# Reshaping an antibody Fv against an mRNA interferase

Our target is an mRNA interferase from Gammaproteobacteria: MRRGDIWLARLNPNTGAEIGKVRPVVILLAQRYLDAGSPVVMIAPLTTQFWPGMTALRIAVPQRGRLLKDSFVALEQTRALDRSRFGDTRLAELSADEMQILDRQLMAMFGMVIAPH

Our starting binder is an antibody Fv: VH: DVQLQESGPSLVKPSQTLSLTCSVTGDSISDDSWSWIRKFPGNRLEYMGYVNDKGKTYYNPSLKSRISITRDTSKNQYYLDLNSVTTEDTATYYCANVIMQYWGQGTLVTVSA VL: DIVLTQSPATLSVTPGNSVSLSCRASQSVIQLFHWYQQKSHESPRLLIKYVTTLASGIPSRFRGRGRGTRFRLSINSVETEDFGMYFCQQQYGGSTTFGGGTKLEIK

In silico complex, binder last:
């Protein structure tokens, strides 16, 4: 399991506007903590739904590998999951360029202002 | 196999309302957001607005006082109404889903006295 | 809104040669930038999505690139079927907007 990988994970139980069910998720936890065997893993789920008014909270991931549909990482749905929630199969991964965009938008979502550009 | 088809009048008089229908097959309109785009003579494209999967709308500010986009989920159709038209509204009108993966074939509407 | 400026307005080319079309954005656009082809009497056809990704069924002679405010569409070894209008589009900021188009025509 590596940072930037896409795995299937169980997201239930969920409430209200939270994304639930079994969904592709991108691994966000820093690699050194994954390697150290952290019992929980930080993730963001993927959705196929475009959100026109909130494009800063969506990272486009065109179909690839075992990810069969164009998807978006839903940054506002970032959460911690127990390792038992993950399936056995890695579906795909984000490219280095996609991870750079994700990291910038994730920091901005949390209000962590880094100098523009 | 999602298919979109525009329908409505090809000629509208100035000051009247231009009304178009988009019929969608191969998907439910409840599962996506749906838009209208127009192409003027001289090949300029203009995004007009959308209706989302919950029936909520967004309109291009240049049109906001004249435009209405509605839908009927039981007929799997969505609609464009453009009020108080002038000859400058003469264009080919397209329906498309919001990510513009699927387009209708377009319908030319001429505004003329 | 983000204004997209395409250049050149018209590009004349002999089949077999390569061309590059430019699109400049008035503000930075992240990922949500696409290219369309439109031939006479047809609907627009998606060529490149998300800056660089070929749409389904599009030949590999089409290639997209760009970052920030500057984007390009390249066509390697132009074929006679490639003549027509080309539009850039953004969906990142404000209303969705299109460029004014580049007409690709036979020299």
């Amino acid at each position: 399991m590596r940072r930037g990988d896409i795995w299937l994970a169980r997201l239930n139980p969920n409430t209200g506007a939270e994304i639930g069910k079994v969904r592709p998720v991108v691994i966000l936890l820093a690699q050194r903590y994954l390697d150290a065997g952290s019992p929980v893993v930080m993730i963001a789920p993927l959705t196929t739904q475009f959100w026109p008014g909130m494009t800063a909270l969506r990272i486009a991931v065109p179909q690839r590998g075992r990810l069969l549909k164009d998807s978006f990482v839903a940054l506002e749905q970032t959460r911690a999951l127990d390792r038992s929630r993950f399936g056995d199969t890695r579906l795909a991964e984000l490219s280095a360029d996609e991870m750079q965009i994700l990291d910038r938008q994730l920091m901005a979502m949390f209000g962590m202002v880094i100098a523009p550009h | 196999d999602v298919q979109l088809q525009e329908s409505g009048p090809s000629l509208v008089k100035p000051s009247q309302t231009l009304s178009l229908t988009c019929s969608v097959t191969g998907d439910s309109i409840s599962d996506d957001s749906w838009s209208w785009i127009r192409k003027f003579p001289g090949n300029r494209l203009e995004y007009m607005g959308y209706v989302n999967d919950k029936g909520k709308t967004y309109y291009n500010p240049s049109l906001k006082s004249r435009i209405s986009i509605t839908r009927d989920t039981s007929k799997n159709q969505y609609y464009l109404d453009l009020n108080s038209v002038t000859t400058e509204d003469t264009a080919t009108y397209y329906c498309a889903n919001v990510i513009m993966q699927y387009w209708g074939q377009g319908t030319l509407v001429t505004v003329s006295a | 809104d983000i204004v997209l400026t395409q250049s050149p307005a018209t590009l004349s080319v002999t089949p077999g040669n390569s061309v590059s079309l430019s699109c400049r954005a008035s503000q930075s656009v992240i990922q949500l930038f696409h290219w369309y082809q439109q031939k006479s009497h047809e609907s627009p056809r998606l060529l490149i999505k998300y800056v660089t990704t070929l749409a389904s069924g599009i030949p590999s002679r089409f290639r997209g690139r760009g970052r920030g405010t500057r984007f390009r569409l390249s066509i390697n070894s132009v074929e006679t079927e490639d003549f027509g209008m080309y539009f850039c589009q953004q969906q990142y900021g404000g209303s969705t907007t299109f460029g004014g188009g580049t007409k690709l025509e036979i020299k």

The site on the target includes a loop carrying Phe50, Pro52 and Thr55, a neighbouring surface with Ala60, Pro62, Asp70 and Phe72, and a helix bearing Ile101. Numbering runs sequentially along each chain, without an antibody numbering scheme.

Every structure and outcome you will meet is computed, and none is measured. Each round modifies the best design so far, which we call the reference, and is compared with it.

## 1. Heavy-chain D31S

We begin in CDR-H1, where Asp31 has no consistent contact with the target. Predicted binding is essentially unchanged with serine, so we keep the starting design. Ser31 only grazes target Gln49, and the lost charge apparently matters little this far out.

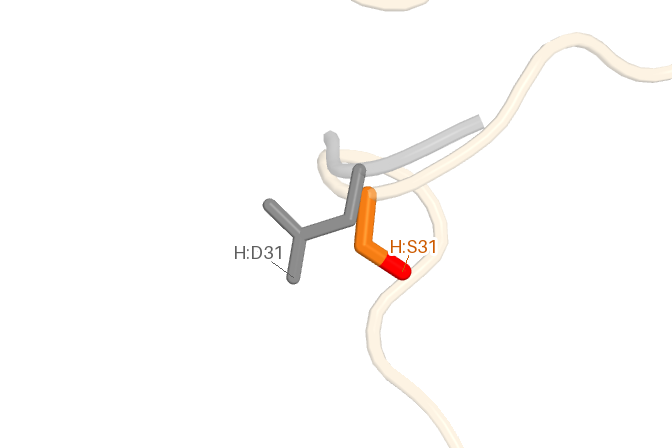
Heavy-chain D31S, with the old side chain gray and the new one orange; target residues, blue in these close-ups, are too distant to appear here. Dashes in these pictures mark polar contacts in a single prediction; the text follows the consensus of the predictions, so the two can differ.

## 2. Light-chain T96F

Thr96, in CDR-L3, also makes no lasting contact. The phenylalanine variant runs level with the reference in silico and is not retained. Its ring does reach target Phe50 and Pro52, so added contact alone does not guarantee a gain.

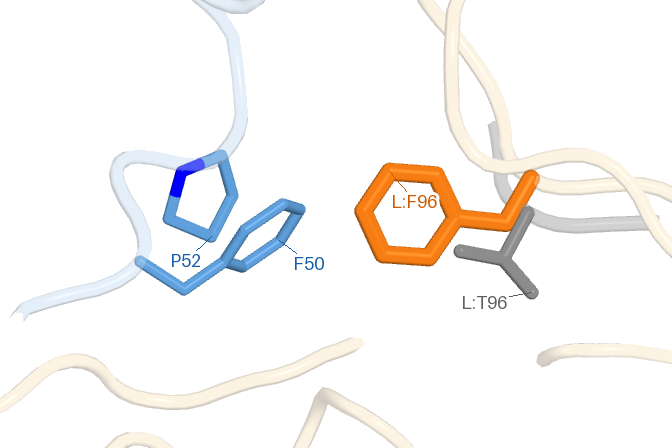
Light-chain T96F beside target Phe50 and Pro52.

## 3. Light-chain Y50D

In CDR-L2, Tyr50 lies against target Ala60, Pro62 and Phe72. Aspartate is predicted to diminish binding sharply, and the complex can no longer be modelled with confidence. We have probably stripped the cover from a nonpolar patch while bringing a negative charge near target Asp70.

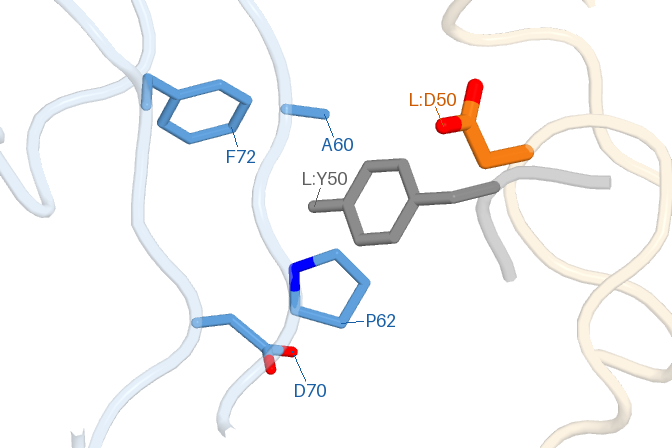
Light-chain Y50D with target Ala60, Pro62, Asp70 and Phe72.

## 4. Light-chain Q31F + Y50V

Now Tyr50 changes together with Gln31 of CDR-L1, which touches target Ile59, Ala60 and Ile101 and hydrogen-bonds to the Ala60 backbone. The pair underperforms badly in silico, with no reliable placement on the target. Phenylalanine cannot make that side-chain hydrogen bond, and valine covers less than tyrosine, but this round cannot separate the two effects.

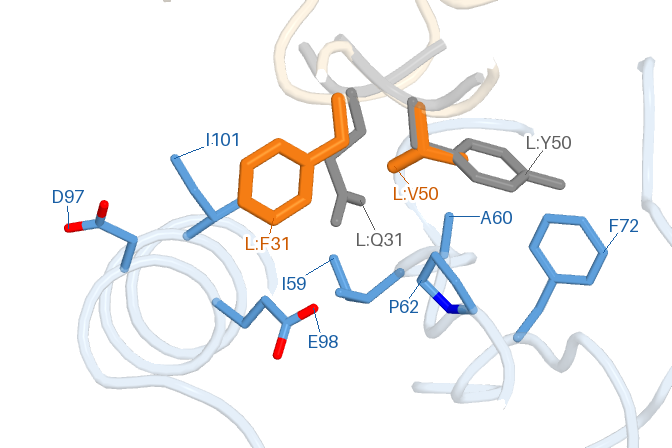
Light-chain Q31F + Y50V among target residues including Ile59, Ala60, Pro62, Phe72 and Ile101.

## 5. Light-chain K49N

Lys49 is a framework residue that forms a salt bridge with target Asp70. With asparagine, predicted binding diminishes steeply. The shorter, neutral side chain hardly reaches Asp70, which suggests that the charge pair matters.

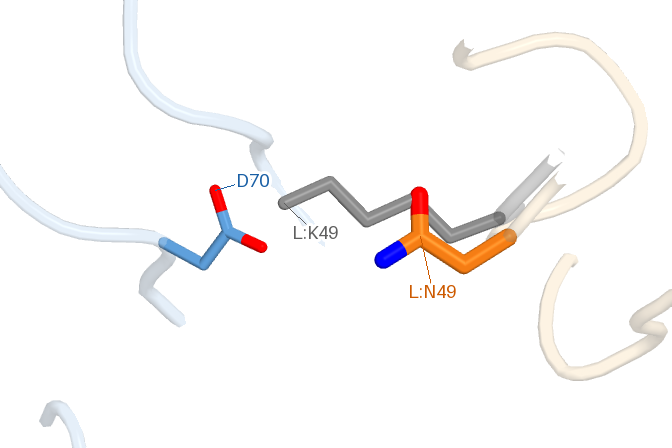
Light-chain K49N next to target Asp70.

## 6. Light-chain I30F

Ile30, in CDR-L1, rests on Ile101 of the target helix. The phenylalanine variant underperforms in silico.

Yet the ring keeps Ile101 and adds target Arg104. Hydrogen bonds also appear from heavy-chain Tyr50 to the target's Pro52 backbone, and from light-chain Tyr92 to target Gln105. These contacts do not explain the loss.

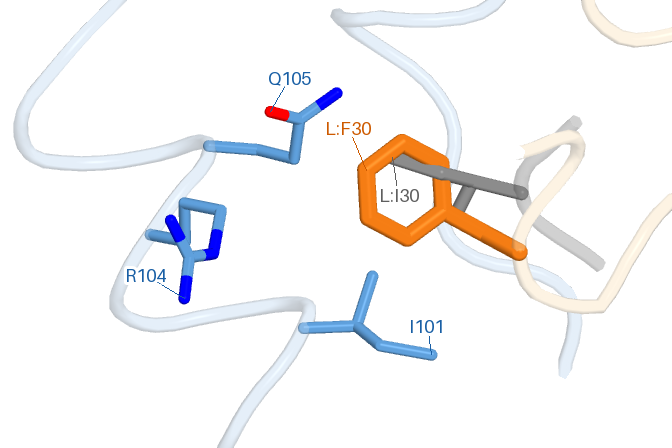
Light-chain I30F against target Ile101, Arg104 and Gln105.

## 7. Light-chain Q31F

Here we replace Gln31 alone, the residue that bonds to the target's Ala60 backbone. The substitution is predicted to diminish binding severely, and no dependable complex emerges. It is therefore damaging even with light-chain Tyr50 intact, plausibly because a bulky ring displaces the backbone's polar partner.

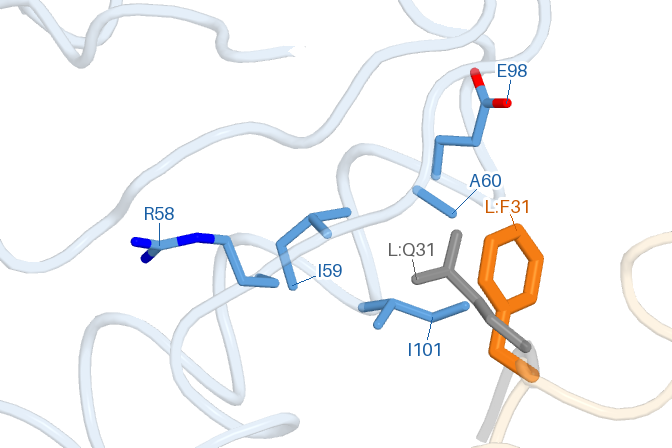
Light-chain Q31F near target Arg58, Ile59, Ala60, Glu98 and Ile101.

## 8. Heavy-chain Y58S + light-chain Q31N

Heavy-chain Tyr58, in CDR-H2, has no regular target contact, while light-chain Gln31 meets Ile59, Ala60 and Ile101. This combination outperforms the starting design in silico and becomes our reference.

Ser58 stays clear of the target. Asn31 keeps the Ala60 hydrogen bond and the Ile101 contact. Elsewhere, heavy-chain Val98 reaches target Pro52, light-chain Tyr92 reaches Ala56, and light-chain Arg67 hydrogen-bonds to Gln100. A shorter amide may let the surfaces settle closer, though we cannot assign credit from a double substitution.

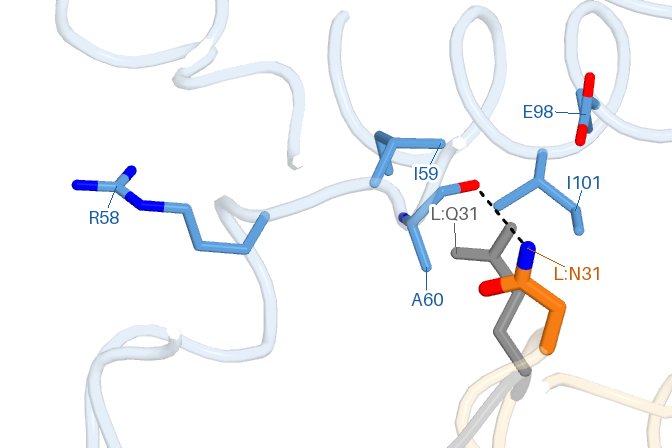
Light-chain Q31N with target Arg58, Ile59, Ala60, Glu98 and Ile101.

## 9. Light-chain N31W

Next, tryptophan replaces the asparagine that holds the target's Ala60 backbone and touches Ile101. It underperforms by a wide margin in silico, leaving the binding geometry uncertain. As with phenylalanine, the likely problem is too much ring for a tight, partly polar space.

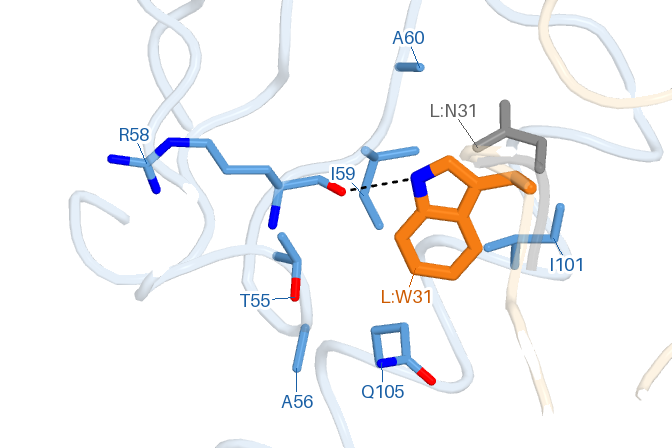
Light-chain N31W amid target residues including Arg58, Ile59, Ala60 and Ile101.

## 10. Light-chain K49G

We return to Lys49 and its salt bridge with target Asp70. Glycine is predicted to diminish binding. It makes no sustained target contact, so two different substitutions now point to the value of a long, positive side chain here.

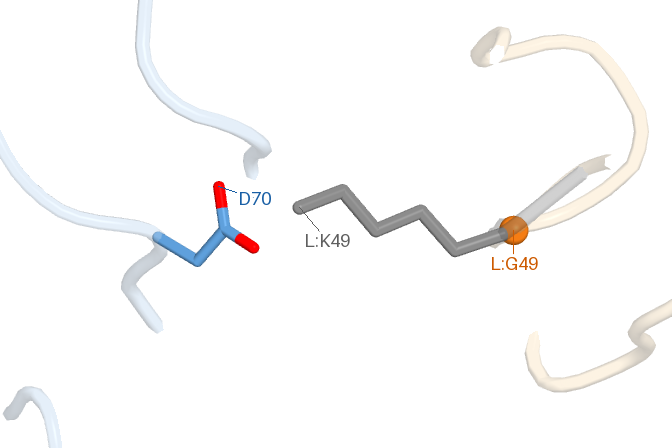
Light-chain K49G opposite target Asp70.

## 11. Heavy-chain S58Y + light-chain I30N

This round restores tyrosine in place of the noncontacting heavy-chain Ser58 and changes light-chain Ile30, which leans on target Ile101. In silico the result is about even, and the reference stands.

Tyr58 remains off the target, and Asn30 still touches Ile101. Unless the effects cancel, position 58 matters little, and position 30 accepts a polar residue of similar size more readily than a large ring.

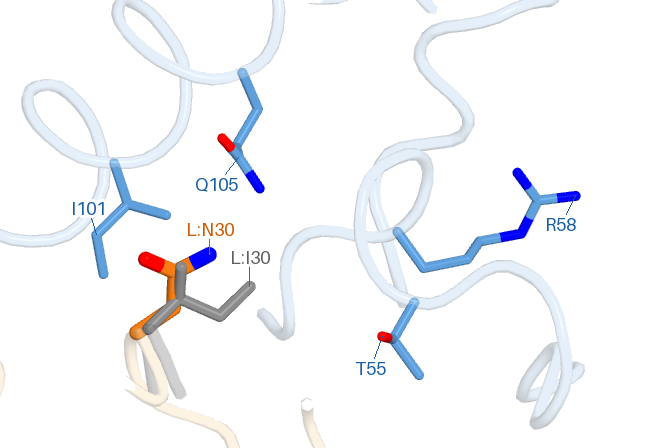
Light-chain I30N with target Thr55, Arg58, Ile101 and Gln105.

## 12. Light-chain Q91L

Gln91, in CDR-L3, sits against target Phe50. Leucine is predicted to boost binding, and we carry it forward. The partner is still Phe50, so the gain probably comes from better-matched chemistry: a hydrocarbon side chain meets the ring without burying a polar amide.

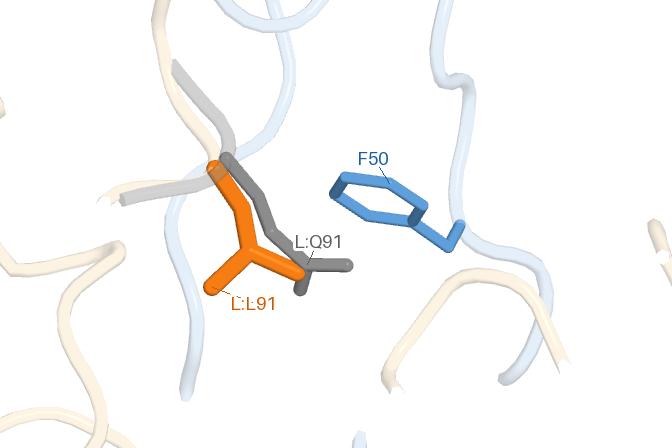
Light-chain Q91L against target Phe50.

## 13. Light-chain L32F

Leu32 of CDR-L1 contacts target Phe50 and Thr55. With phenylalanine here, the design underperforms in silico.

The ring keeps both partners and adds target Arg58, Ala60 and Phe72. However, light-chain Asn31 loses Ile101, and light-chain Tyr92 loses a hydrogen bond that it makes to Gln105 in the reference. The extra bulk may nudge these neighbours away from the target helix.

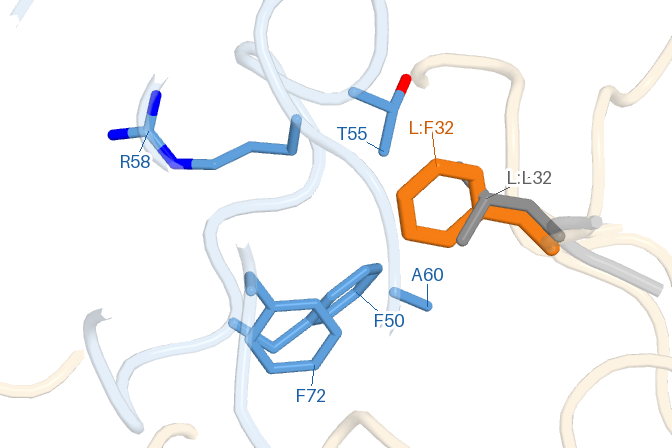
Light-chain L32F among target Phe50, Thr55, Arg58, Ala60 and Phe72.

## 14. Heavy-chain Y50M + light-chain Y92H

Heavy-chain Tyr50 rests on target Pro52. Light-chain Tyr92 touches Thr55 and Ala56, with a backbone hydrogen bond to Thr55 and another hydrogen bond to Gln105. Replacing both is predicted to diminish binding greatly.

Met50 keeps Pro52 and, along with heavy-chain Asn52 and Lys56, meets target Trp51. His92 retains the backbone bond and Ala56, but gives up the Gln105 bond and the packing on Thr55. In the light chain, Asn31 gains Ala60, but it and Ile30 lose Ile101, and Leu32 loses Phe50. The Fv seems to tilt away from the helix, and either substitution could be responsible.

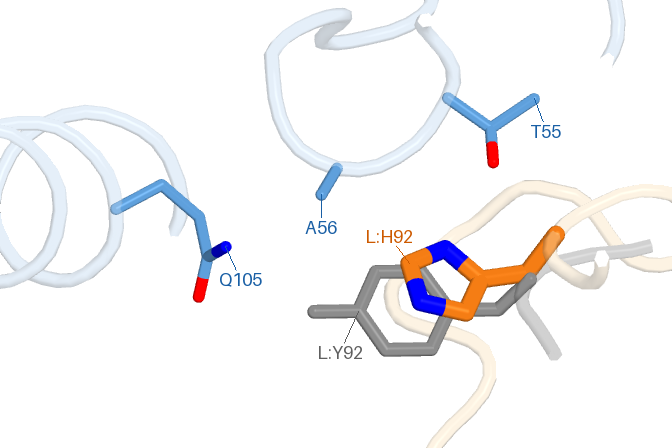
Light-chain Y92H beside target Thr55, Ala56 and Gln105.

## 15. Light-chain T96F

Thr96 still lacks a stable contact, and we revisit phenylalanine on the current reference. The variant outperforms it in silico and takes its place.

Phe96 meets target Phe50 and Pro52, as in round 2, and now Thr55 too. Heavy-chain Tyr50 gains a hydrogen bond to the target's Gly53 backbone, and light-chain Asn31 packs against Ala60. Why was this substitution neutral before? The intervening changes, perhaps the nearby light-chain Leu91, may give the ring a better seat.

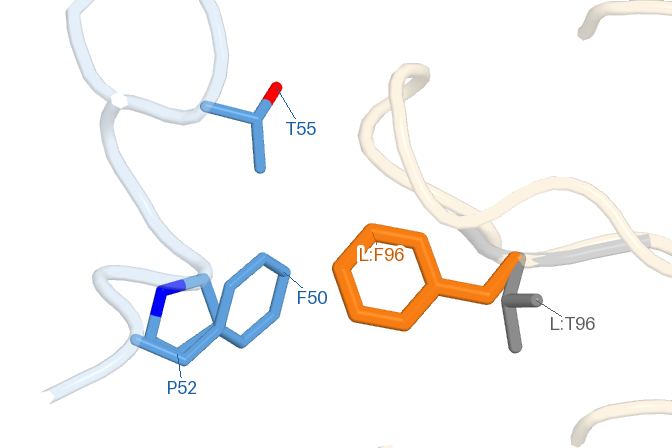
Light-chain T96F with target Phe50, Pro52 and Thr55.

## 16. Light-chain N31Q

Asn31 bonds to the target's Ala60 backbone and touches Ala60 and Ile101. Going back to glutamine makes the design underperform markedly in silico.

Gln31 keeps the bond but trades Ile101 for Ile59. Heavy-chain Asp31 gains a backbone hydrogen bond to target Gln49, while three contacts vanish: heavy-chain Tyr50 with Gly53, light-chain Leu91 with Phe50, and light-chain Tyr92 with Gln105. One extra methylene appears to shift the whole fit. This isolates the advantage of asparagine, at least in the present design.

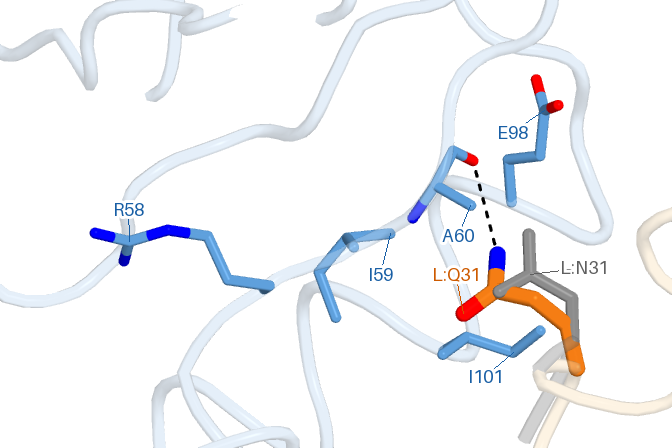
Light-chain N31Q near target Arg58, Ile59, Ala60, Glu98 and Ile101.

## 17. Light-chain Y50L

Tyr50 still spans target Ala60, Pro62 and Phe72. A large drop in binding is predicted with leucine. It keeps Ala60 and Pro62 but misses Phe72, while light-chain Asn31 loses its packing on Ala60 and light-chain Phe96 loses Thr55. Hydrophobicity alone seems insufficient, and the patch probably needs the reach and flat face of a ring.

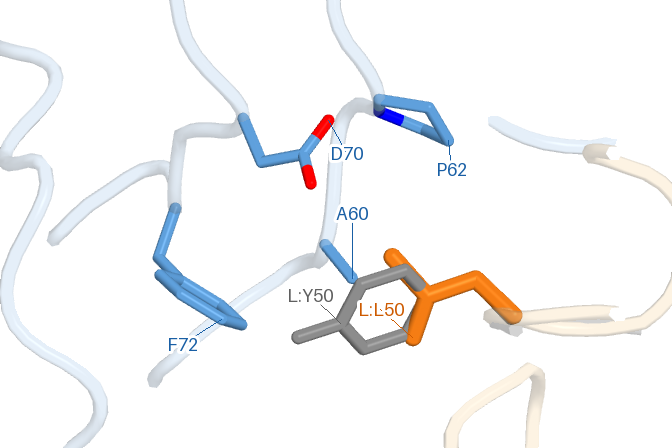
Light-chain Y50L with target Ala60, Pro62, Asp70 and Phe72.

## 18. Heavy-chain S33G + light-chain F96T

Heavy-chain Ser33, in CDR-H1, just brushes target Pro52, while light-chain Phe96 packs against Phe50, Pro52 and Thr55. The double substitution underperforms heavily in silico.

Neither new residue holds a target contact. Heavy-chain Asp53 and Lys54 pick up target Trp51, but heavy-chain Tyr50 loses its Gly53 bond, light-chain Ile30 loses Gln105, and light-chain Asn31 no longer packs on Ala60. Given round 15, removing the ring probably accounts for part of the loss, and glycine may add to it.

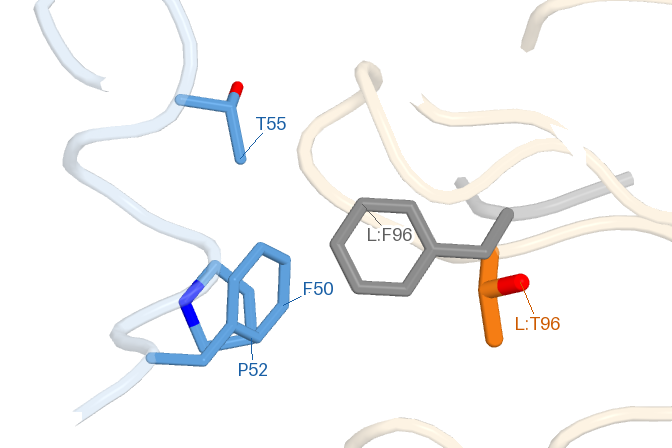
Light-chain F96T beside target Phe50, Pro52 and Thr55.

## What this target wants

Our best design is the one from round 15: VH: DVQLQESGPSLVKPSQTLSLTCSVTGDSISDDSWSWIRKFPGNRLEYMGYVNDKGKTSYNPSLKSRISITRDTSKNQYYLDLNSVTTEDTATYYCANVIMQYWGQGTLVTVSA VL: DIVLTQSPATLSVTPGNSVSLSCRASQSVINLFHWYQQKSHESPRLLIKYVTTLASGIPSRFRGRGRGTRFRLSINSVETEDFGMYFCQQLYGGSFTFGGGTKLEIK

It carries heavy-chain Y58S and light-chain Q31N + Q91L + T96F. It far outperforms the starting design in silico, and its interface is modelled with confidence.

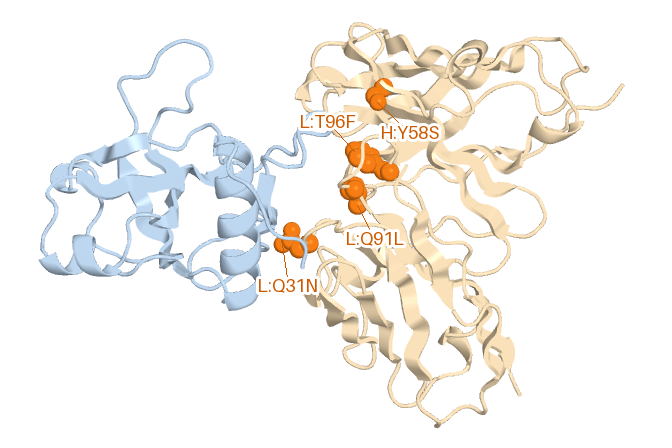
The final complex, with the target pale blue, the binder pale orange and the side chains that differ from the start as orange spheres.

Around target Phe50 and Pro52, the predictions favor a nonpolar cradle: light-chain Leu32, Leu91 and Phe96, with heavy-chain Tyr50, Val98 and Ile99. Across Ala60, Pro62 and Phe72, they favor the aromatic light-chain Tyr50, with light-chain Lys49 supplying a positive charge for Asp70.

At the target's Ala60 backbone, they favor the short amide of light-chain Asn31. Light-chain Ile30, Arg67 and Tyr92 engage the helix, with Arg67 pairing with Asp97, although the individual contributions of the last two remain untested.

The predictions argue against large rings at light-chain positions 30 to 32, against a smaller residue at light-chain 50, and against losing the Asp70 salt bridge. They favor well-fitted side chains that preserve their neighbours' contacts over bulkier ones that simply touch more of the target.